Side-chain preferences of a minibinder designed against SulA

The target was the SOS cell division inhibitor SulA from Marinobacterium.

Target sequence: MYASAIDYSANPTPAQVPQQGGQITGRVTEIIQHSREVSLSPLLLPMLAQLSRQNRWLAIVGAPAEITRESLAEAGVDMEHLWFLKPSRKHSTLDLASRALKARTCHAVVSWHPDLDEAGMGQLQLSAACSDTQGIVVRGGH

Starting minibinder: MSDVKSVRVQESPNGKKLIVITLKDGTEFLVMPSDEENTAMVLIREADGDSFSLADIPVDEDLIEDVKKGNVEPKVISRILEKIEEYLEEEE

Here is the predicted structure of the unmutated complex.
């Protein structure tokens, strides 16, 4: 069973993600930035470095300007196993994150979505359900 | 092939093969199969670029099978590079 319709959640409430033998769980975790004046980006760098440990591939999609290849390297991200992706006219952040999840190459895909709606989240959840890759979505604060 | 600095195959945690081609000028191509038939998903980072762009590159059945197997024989790599170059010349 893939991530369900609207009442299915691959992005769990605070309680936790249901486990179904690990074969049809789309895992998308949300990180919400609550303050425009204090960026979470420097606080996320240790998490990004941990996700890249043990020669695992990490995709970083649509990152804000303060997250650069230099800052990632300084934080200890394995730059030899990094997909650093920026949106373009041909590919939106949502499209790139979905493609990276479906590729089954990466350990984790971390993407920044300032205006992600319910349909876009559903698309990411379905893409994650097709793989063992963890999706992490960083959204702007309210 | 004279442009090529190195070619390697890496296996992802999920068992998928990823062909990594580095050119002498520092350009990188990450080559993998796509969900679409006879299409390779290629991530392209230019030598002076910070990020990869995604390209869906049409290939024939024999070439896509070589990509899936992680076949990096020089003739396979040459064919991959030719398809990438055709794509880049026809971009737009």
């Amino acid at each position: 069973m893939y991530a369900s319709a609207i009442d299915y959640s691959a992005n769990p409430t605070p309680a936790q993600v249901p486990q179904q033998g690990g074969q049809i769980t789309g895992r998308v975790t949300e990180i919400i930035q609550h303050s425009r004046e204090v960026s979470l980006s420097p606080l996320l760098l240790p998490m990004l470095a941990q996700l890249s440990r043990q020669n695992r591939w990490l995709a970083i999609v649509g990152a804000p300007a303060e997250i650069t290849r230099e800052s990632l390297a300084e934080a200890g991200v394995d730059m030899e196993h990094l997909w650093f992706l920026k949106p373009s006219r041909k590919h939106s952040t949502l499209d790139l994150a979905s493609r990276a999840l479906k590729a089954r190459t990466c350990h984790a895909v971390v993407s920044w979505h300032p205006d992600l709606d319910e349909a876009g989240m559903g698309q990411l959840q379905l893409s994650a359900a097709c793989s063992d890759t963890q999706g992490i979505v960083v959204r702007g604060g309210h | 092939m004279s442009d090529v600095k190195s070619v390697r195959v890496q296996e992802s945690p999920n068992g998928k093969k990823l062909i990594v081609i580095t050119l002498k000028d520092g350009t990188e191509f990450l080559v993998m199969p796509s969900d679409e038939e006879n299409t390779a998903m290629v991530l392209i980072r230019e030598a002076d670029g910070d990020s990869f762009s995604l390209a869906d590159i049409p290939v024939d059945e024999d070439l896509i099978e070589d990509v899936k197997k992680g076949n990096v024989e020089p003739k396979v790599i040459s064919r991959i590079l030719e398809k990438i170059e055709e794509y880049l010349e026809e971009e737009e």

Binding was never measured, and every structure and outcome described here is a computed prediction.

In the first step, engineering L30M+D56P into the starting design, the initial baseline, was predicted to give SulA a far looser partner. The binder's Leu30 had rested against target Trp57 and Trp83, while its Asp56 formed a salt bridge with target Arg99. Proline carries no charge and lacks the backbone NH that a strand uses for pairing, so it was a plausible culprit. However, the variant could not be placed reliably on the target, and Met30 may have shared the blame. The baseline stood.

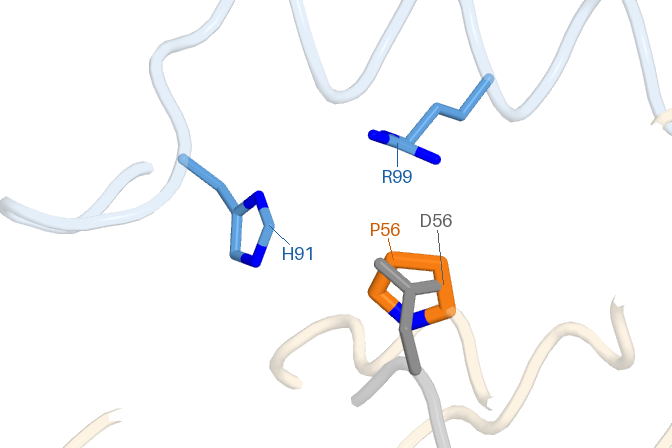
The D56P edit beside target His91 and Arg99, with the old side chain in gray, the new one in orange and target residues in blue. These views use one predicted model apiece and draw its polar contacts as dashes; the text follows the consensus of the predictions, so the two can differ.

The Q10E+L43Q variant's predicted engagement with the target faded sharply, and it was set aside. In the baseline, Gln10 hydrogen-bonded to target Trp57, and Leu43 lay on target Trp83 and Leu85. No dependable complex emerged for the variant. A polar amide is a poor match for such a greasy surface, which cast suspicion on Gln43, although the edits were not tested separately.

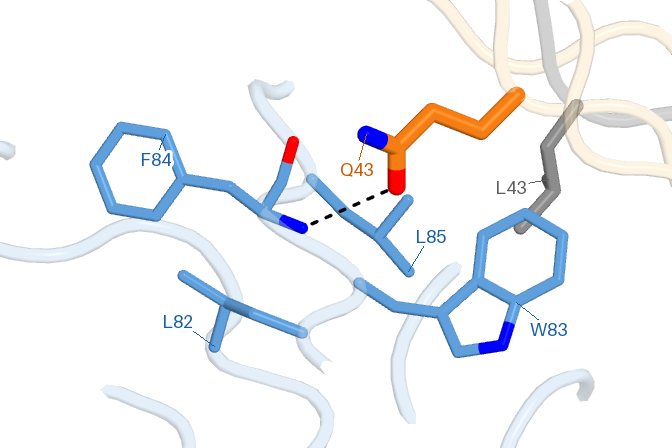
The L43Q edit with target Leu82, Trp83, Phe84 and Leu85.

Variant R8T+S51L behaved in the model as a compromised binder and was dropped. Arg8 had only grazed target Glu80, and Thr8 made no lasting contact. In a binder loop, Leu51 touched target Phe84 and Lys86 just as serine had, so its extra bulk reached no new partner. The binder's Phe52 gained a backbone hydrogen bond to target Lys86, while its Gln10 lost the bond to Trp57. These shifts did not clearly explain the decline.

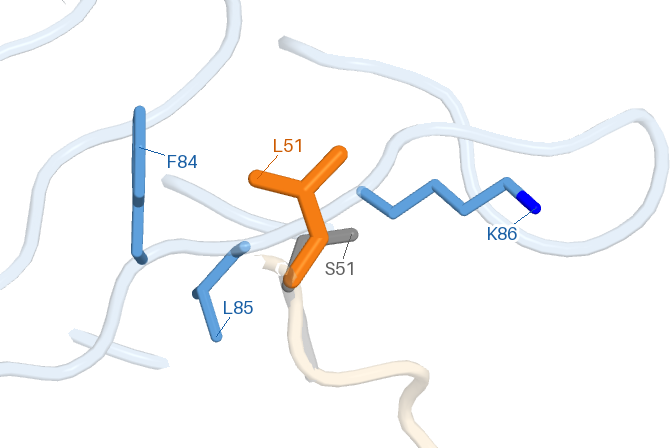
The S51L edit with target Phe84, Leu85 and Lys86.

With D50V+F52M, predicted binding was comparable, and the baseline was retained. Val50 gave up the hydrogen bond from the binder's backbone to target Arg69, but packed against Arg69 and Phe84. Met52 kept the main-chain pairing with target Phe84, extended it to Lys86 and settled on Trp83 and Leu85. Elsewhere, the binder's Glu46 formed a salt bridge with Lys86 and its Gln10 lost the bond to Trp57. Gains and losses may have cancelled.

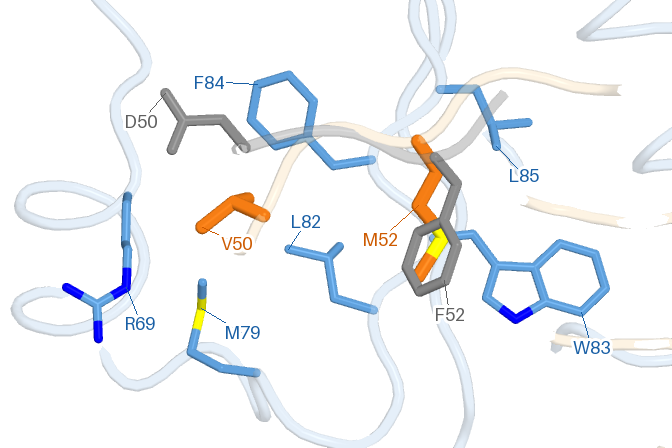
The D50V and F52M edits with target Arg69, Trp83, Phe84 and Leu85.

N14K+S51F left the design a stronger predicted binder, and this variant became the baseline. Asn14, in a binder loop, had hydrogen-bonded to the backbone of target Arg104. The longer lysine reached instead to Thr133 and the backbones of Cys106 and Asp132. Phe51 kept the contacts with target Phe84 and Lys86 and added Leu85, as a broad ring might be expected to do along a largely nonpolar strand. Either edit could have supplied the gain, which came despite the loss of the hydrogen bond between binder Gln10 and target Trp57.

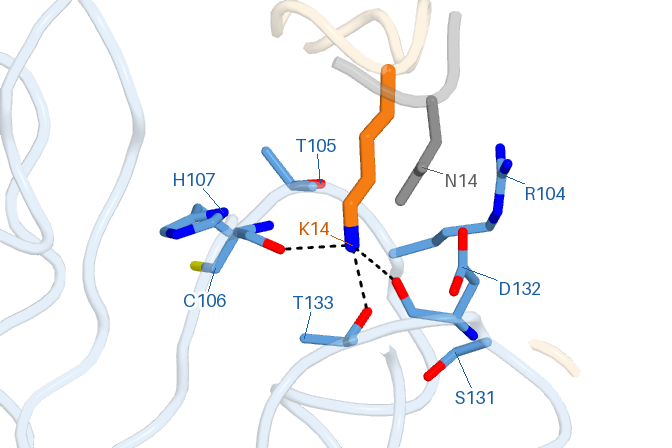
The N14K edit with target Arg104, Cys106, Asp132 and Thr133.

Introducing K14A+K16E was predicted to give SulA an essentially unchanged partner, so the edits were not kept. Ala14 surrendered the lysine's hydrogen bonds and merely touched target Arg104. On the binder's second strand, Lys16 had lain against target Arg104 and Thr105, and Glu16 now formed a salt bridge with that arginine. The binder's Gln10 and Ser12 also gained hydrogen bonds. These additions may have offset the loss, or Lys14 may have contributed little.

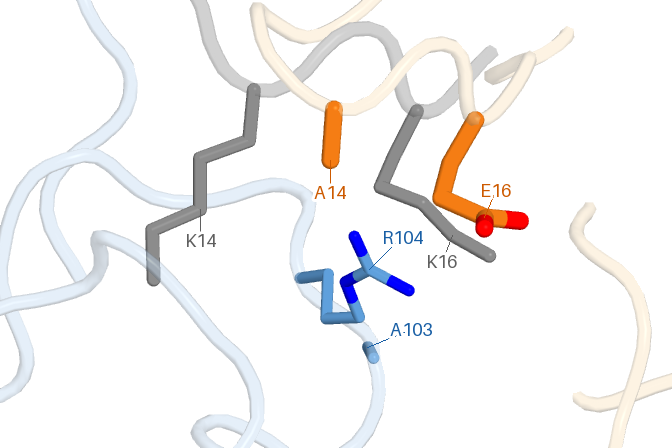
The K14A and K16E edits near target Ala103 and Arg104, with the old binder laid onto the new pose.

For L18R+F52I, modelled engagement fell steeply, and the baseline was unchanged. Leu18 had packed on target Trp57, and Phe52 had paired through its backbone with target Phe84. The variant had no trustworthy placement, leaving only chemistry as a guide. Arginine brought a charge to a nonpolar contact near target Arg104, while isoleucine put a branch next to a stretch of backbone that had to fit against the target. Either could have been disruptive.

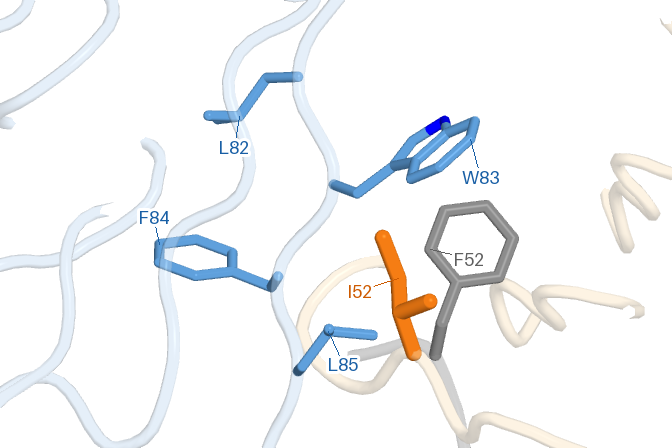
The F52I edit with target Leu82, Trp83, Phe84 and Leu85.

Variant K16L+L43M was computed to be a poorer binder and was discarded. Leu16 stayed on target Arg104 but lost Thr105, and the binder's Lys14 lost its hydrogen bonds to Cys106 and Thr133. Met43 touched target Leu85 as well as Trp83, yet this brought no net benefit. The cost may have lain in loosened contacts around position 14, or in methionine filling the nonpolar site less snugly than leucine.

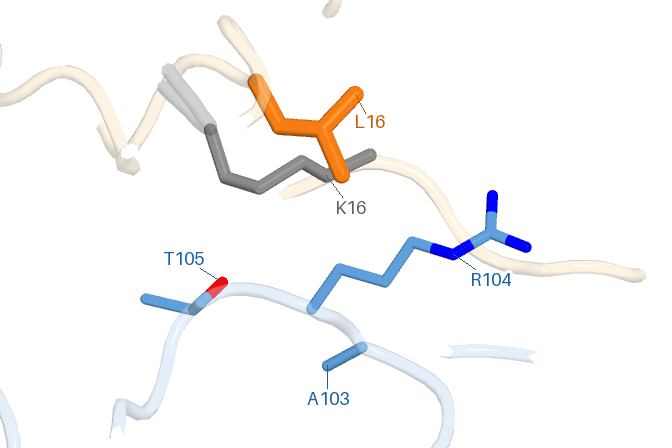
The K16L edit with target Ala103, Arg104 and Thr105.

When K16I+F51K was made, expected binding was weaker, and the baseline again stood. Ile16, like leucine before it, kept target Arg104 and lost Thr105. Lys51 still lay along target Phe84, Leu85 and Lys86, but replaced an aromatic face with a narrow chain and brought a positive charge near the target's lysine. That could have hurt, although the change at position 16 and a rearrangement of the binder's Lys14 hydrogen bonds prevented a firm attribution.

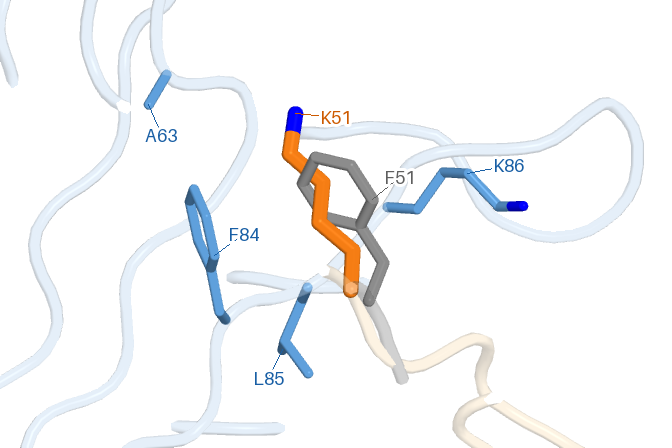
The F51K edit with target Ala63, Phe84, Leu85 and Lys86.

K14W+F51Y left an equally good binder in the prediction and was not adopted. Trp14 exchanged the lysine's hydrogen bonds for packing across target Arg104, Thr105, Cys106, Asp132 and Thr133. Tyr51 reproduced the phenylalanine's contacts with target Phe84, Leu85 and Lys86. The result suggested that position 14 accepted very different side chains, and that either aromatic ring could serve at position 51.

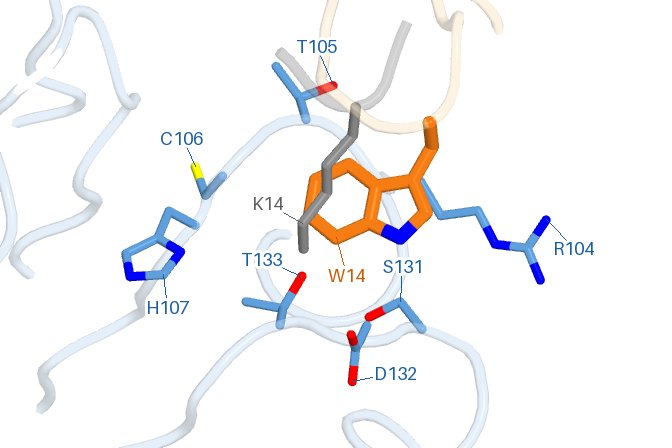
The K14W edit with target Arg104, Thr105, Cys106, Asp132 and Thr133.

With Q10M+F52I built in, SulA was predicted to find the binder a much looser partner, and the variant was rejected. Met10 packed on target Trp57 as glutamine had. Ile52 preserved the backbone pairing with target Phe84 and touched Trp83 and Leu85, while the neighbouring Phe51 slipped off Leu85. These modest changes did not account for so large a fall. Still, both variants carrying Ile52 had fared very badly, whereas the one with Met52 had held level, hinting that branching close to the backbone was unwelcome here.

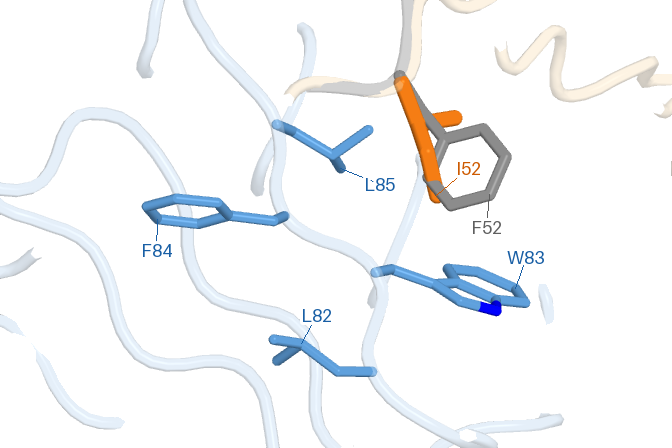
The F52I edit, here made alongside Q10M, with target Trp83, Phe84 and Leu85.

The Q10E+D50E variant's computed engagement intensified, and it became the new baseline. Gln10, on the binder's first strand, had only been resting on target Trp57, whereas Glu10 hydrogen-bonded to both Trp57 and His81, whose ring NH groups suit a carboxylate. Asp50 had been touching target Arg69, and the longer Glu50 bonded to that residue's backbone and reached Phe84. The binder's Ser12 also gained a hydrogen bond to the backbone of target Arg104, while its Lys14 lost those to Cys106 and Asp132. Since Glu10 was at least tolerated here, the collapse in the second step more probably arose from Gln43.

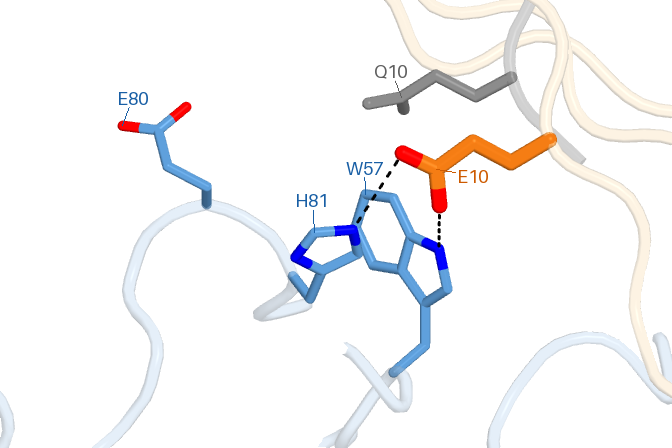
The Q10E edit with target Trp57, Glu80 and His81.

Variant E11L+K16V behaved in the model as the equal of the baseline, which was kept. Neither Glu11 nor Leu11 made sustained contact with SulA, and Val16 leaned on target Arg104 just as lysine had. With the interface so little altered, the level result was unsurprising. It also showed that a nonpolar residue at position 16 was not necessarily harmful.

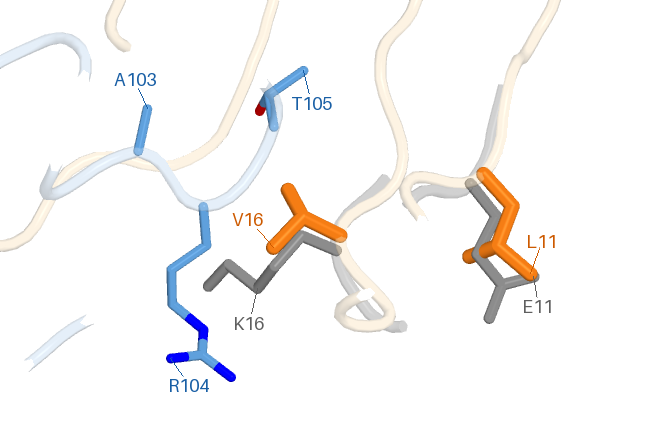
The E11L and K16V edits with target Ala103, Arg104 and Thr105.

Once L43F+R45L was made, binding was expected to be far poorer, and the pair was abandoned. Leu43 had sat on target Trp83 and Leu85, and Arg45 had packed against target Arg69 despite their like charges. Removing that repulsion might have seemed helpful, but the variant yielded no credible complex. A rigid phenyl ring may have been too large for the space that leucine filled, though the loss of Arg45 could also have mattered.

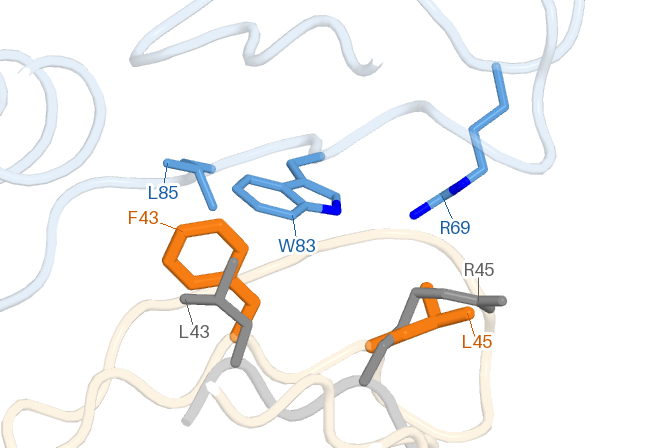
The L43F and R45L edits with target Arg69, Trp83 and Leu85.

K14A+E50D left predicted binding about as strong as before and was not carried forward. Ala14 lost the salt bridge that lysine made with target Asp132 in this baseline, but also removed a positive charge from beside Arg104. Asp50 no longer reached target Phe84 and bonded to Arg69 through its own backbone. Because this variant held level without Lys14 or Glu50, their partner edits, which introduced Phe51 and Glu10, seemed the likelier sources of the earlier gains.

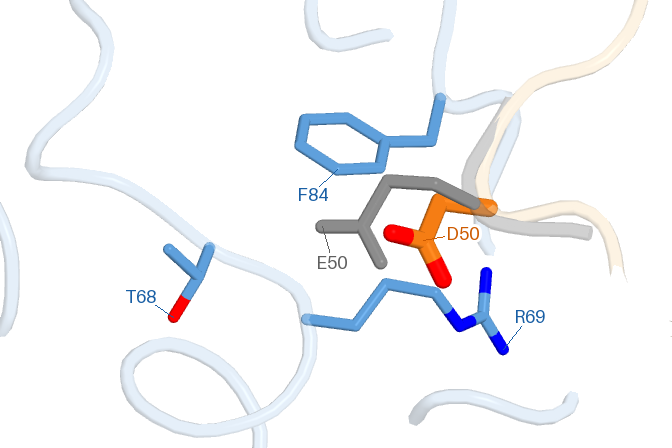
The E50D edit with target Thr68, Arg69 and Phe84.

Engineering in K16R+L18F gave SulA a looser partner by prediction, so the baseline remained. Arg16 still packed on target Arg104, but set like charges close together. Phe18 touched target Trp57 and Thr105 as leucine had, while the binder's Glu10 lost its hydrogen bond to His81. The larger ring may have disturbed the fit around Trp57, and charge repulsion may have added to the cost.

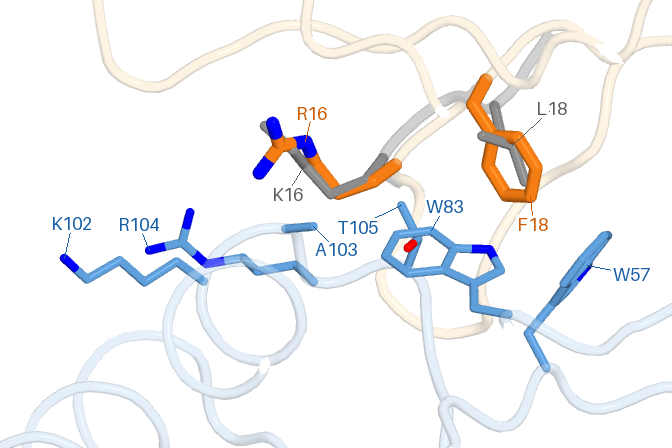
The K16R and L18F edits with target Trp57, Trp83, Arg104 and Thr105.

The modelled engagement of S12L+K16F remained steady, and the edits were not retained. Leu12 traded the serine's hydrogen bond to the backbone of target Arg104 for packing on Thr105, and Phe16 took the lysine's place against Arg104. Elsewhere, the binder's Asp35 gained a salt bridge with target Lys102, while its Lys14 packed less on the target. This edge of the interface again appeared able to exchange one contact for another.

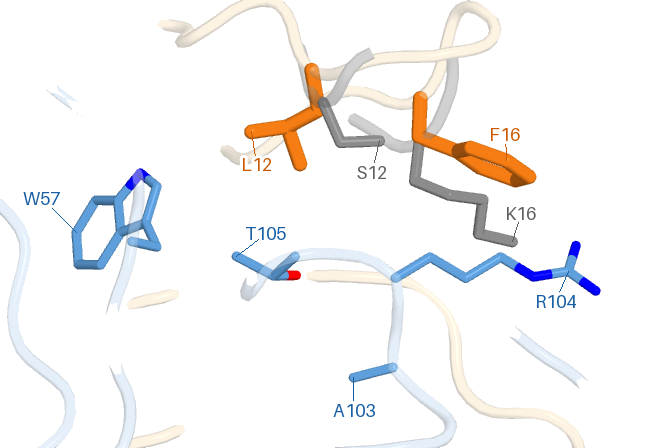
The S12L and K16F edits with target Trp57, Ala103, Arg104 and Thr105.

The best design overall was therefore that of the twelfth step, carrying Q10E+N14K+D50E+S51F. It was predicted to bind better than the starting design, through a confidently modelled interface.

Final minibinder: MSDVKSVRVEESPKGKKLIVITLKDGTEFLVMPSDEENTAMVLIREADGEFFSLADIPVDEDLIEDVKKGNVEPKVISRILEKIEEYLEEEE

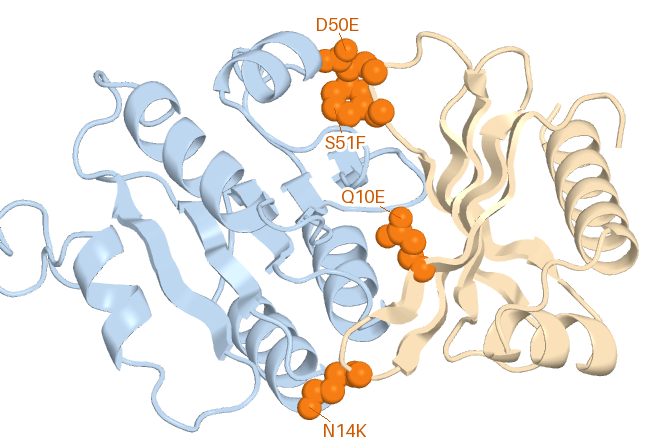
The final complex, with SulA in pale blue, the binder in pale orange and the side chains that differ from the start as orange spheres.

Taken together, the predictions favored a binder that covered SulA's Trp57, Trp83 and Leu85 with nonpolar side chains, here Leu18, Val20, Leu30, Met32, Met41 and Leu43, and paired with the backbone of target Phe84 through position 52. Leucine was preferred at positions 18 and 43, where every replacement appeared in a weaker variant. Position 52 accepted phenylalanine or methionine, and an aromatic ring at 51 suited target Phe84 through Lys86. Around this core, the models favored Glu10 against target Trp57 and His81, and retained Leu54 and Asp56 against target Arg99. Binder positions 11, 12, 14 and 50 were permissive, and position 16 gave mixed results.

Because edits always came in pairs, the cautions were inferences. The predictions argued against polar or bulky replacements for Leu18 and Leu43, isoleucine at 52, leucine or lysine at 51, arginine at 16 beside target Arg104, and proline in place of the salt-bridging Asp56.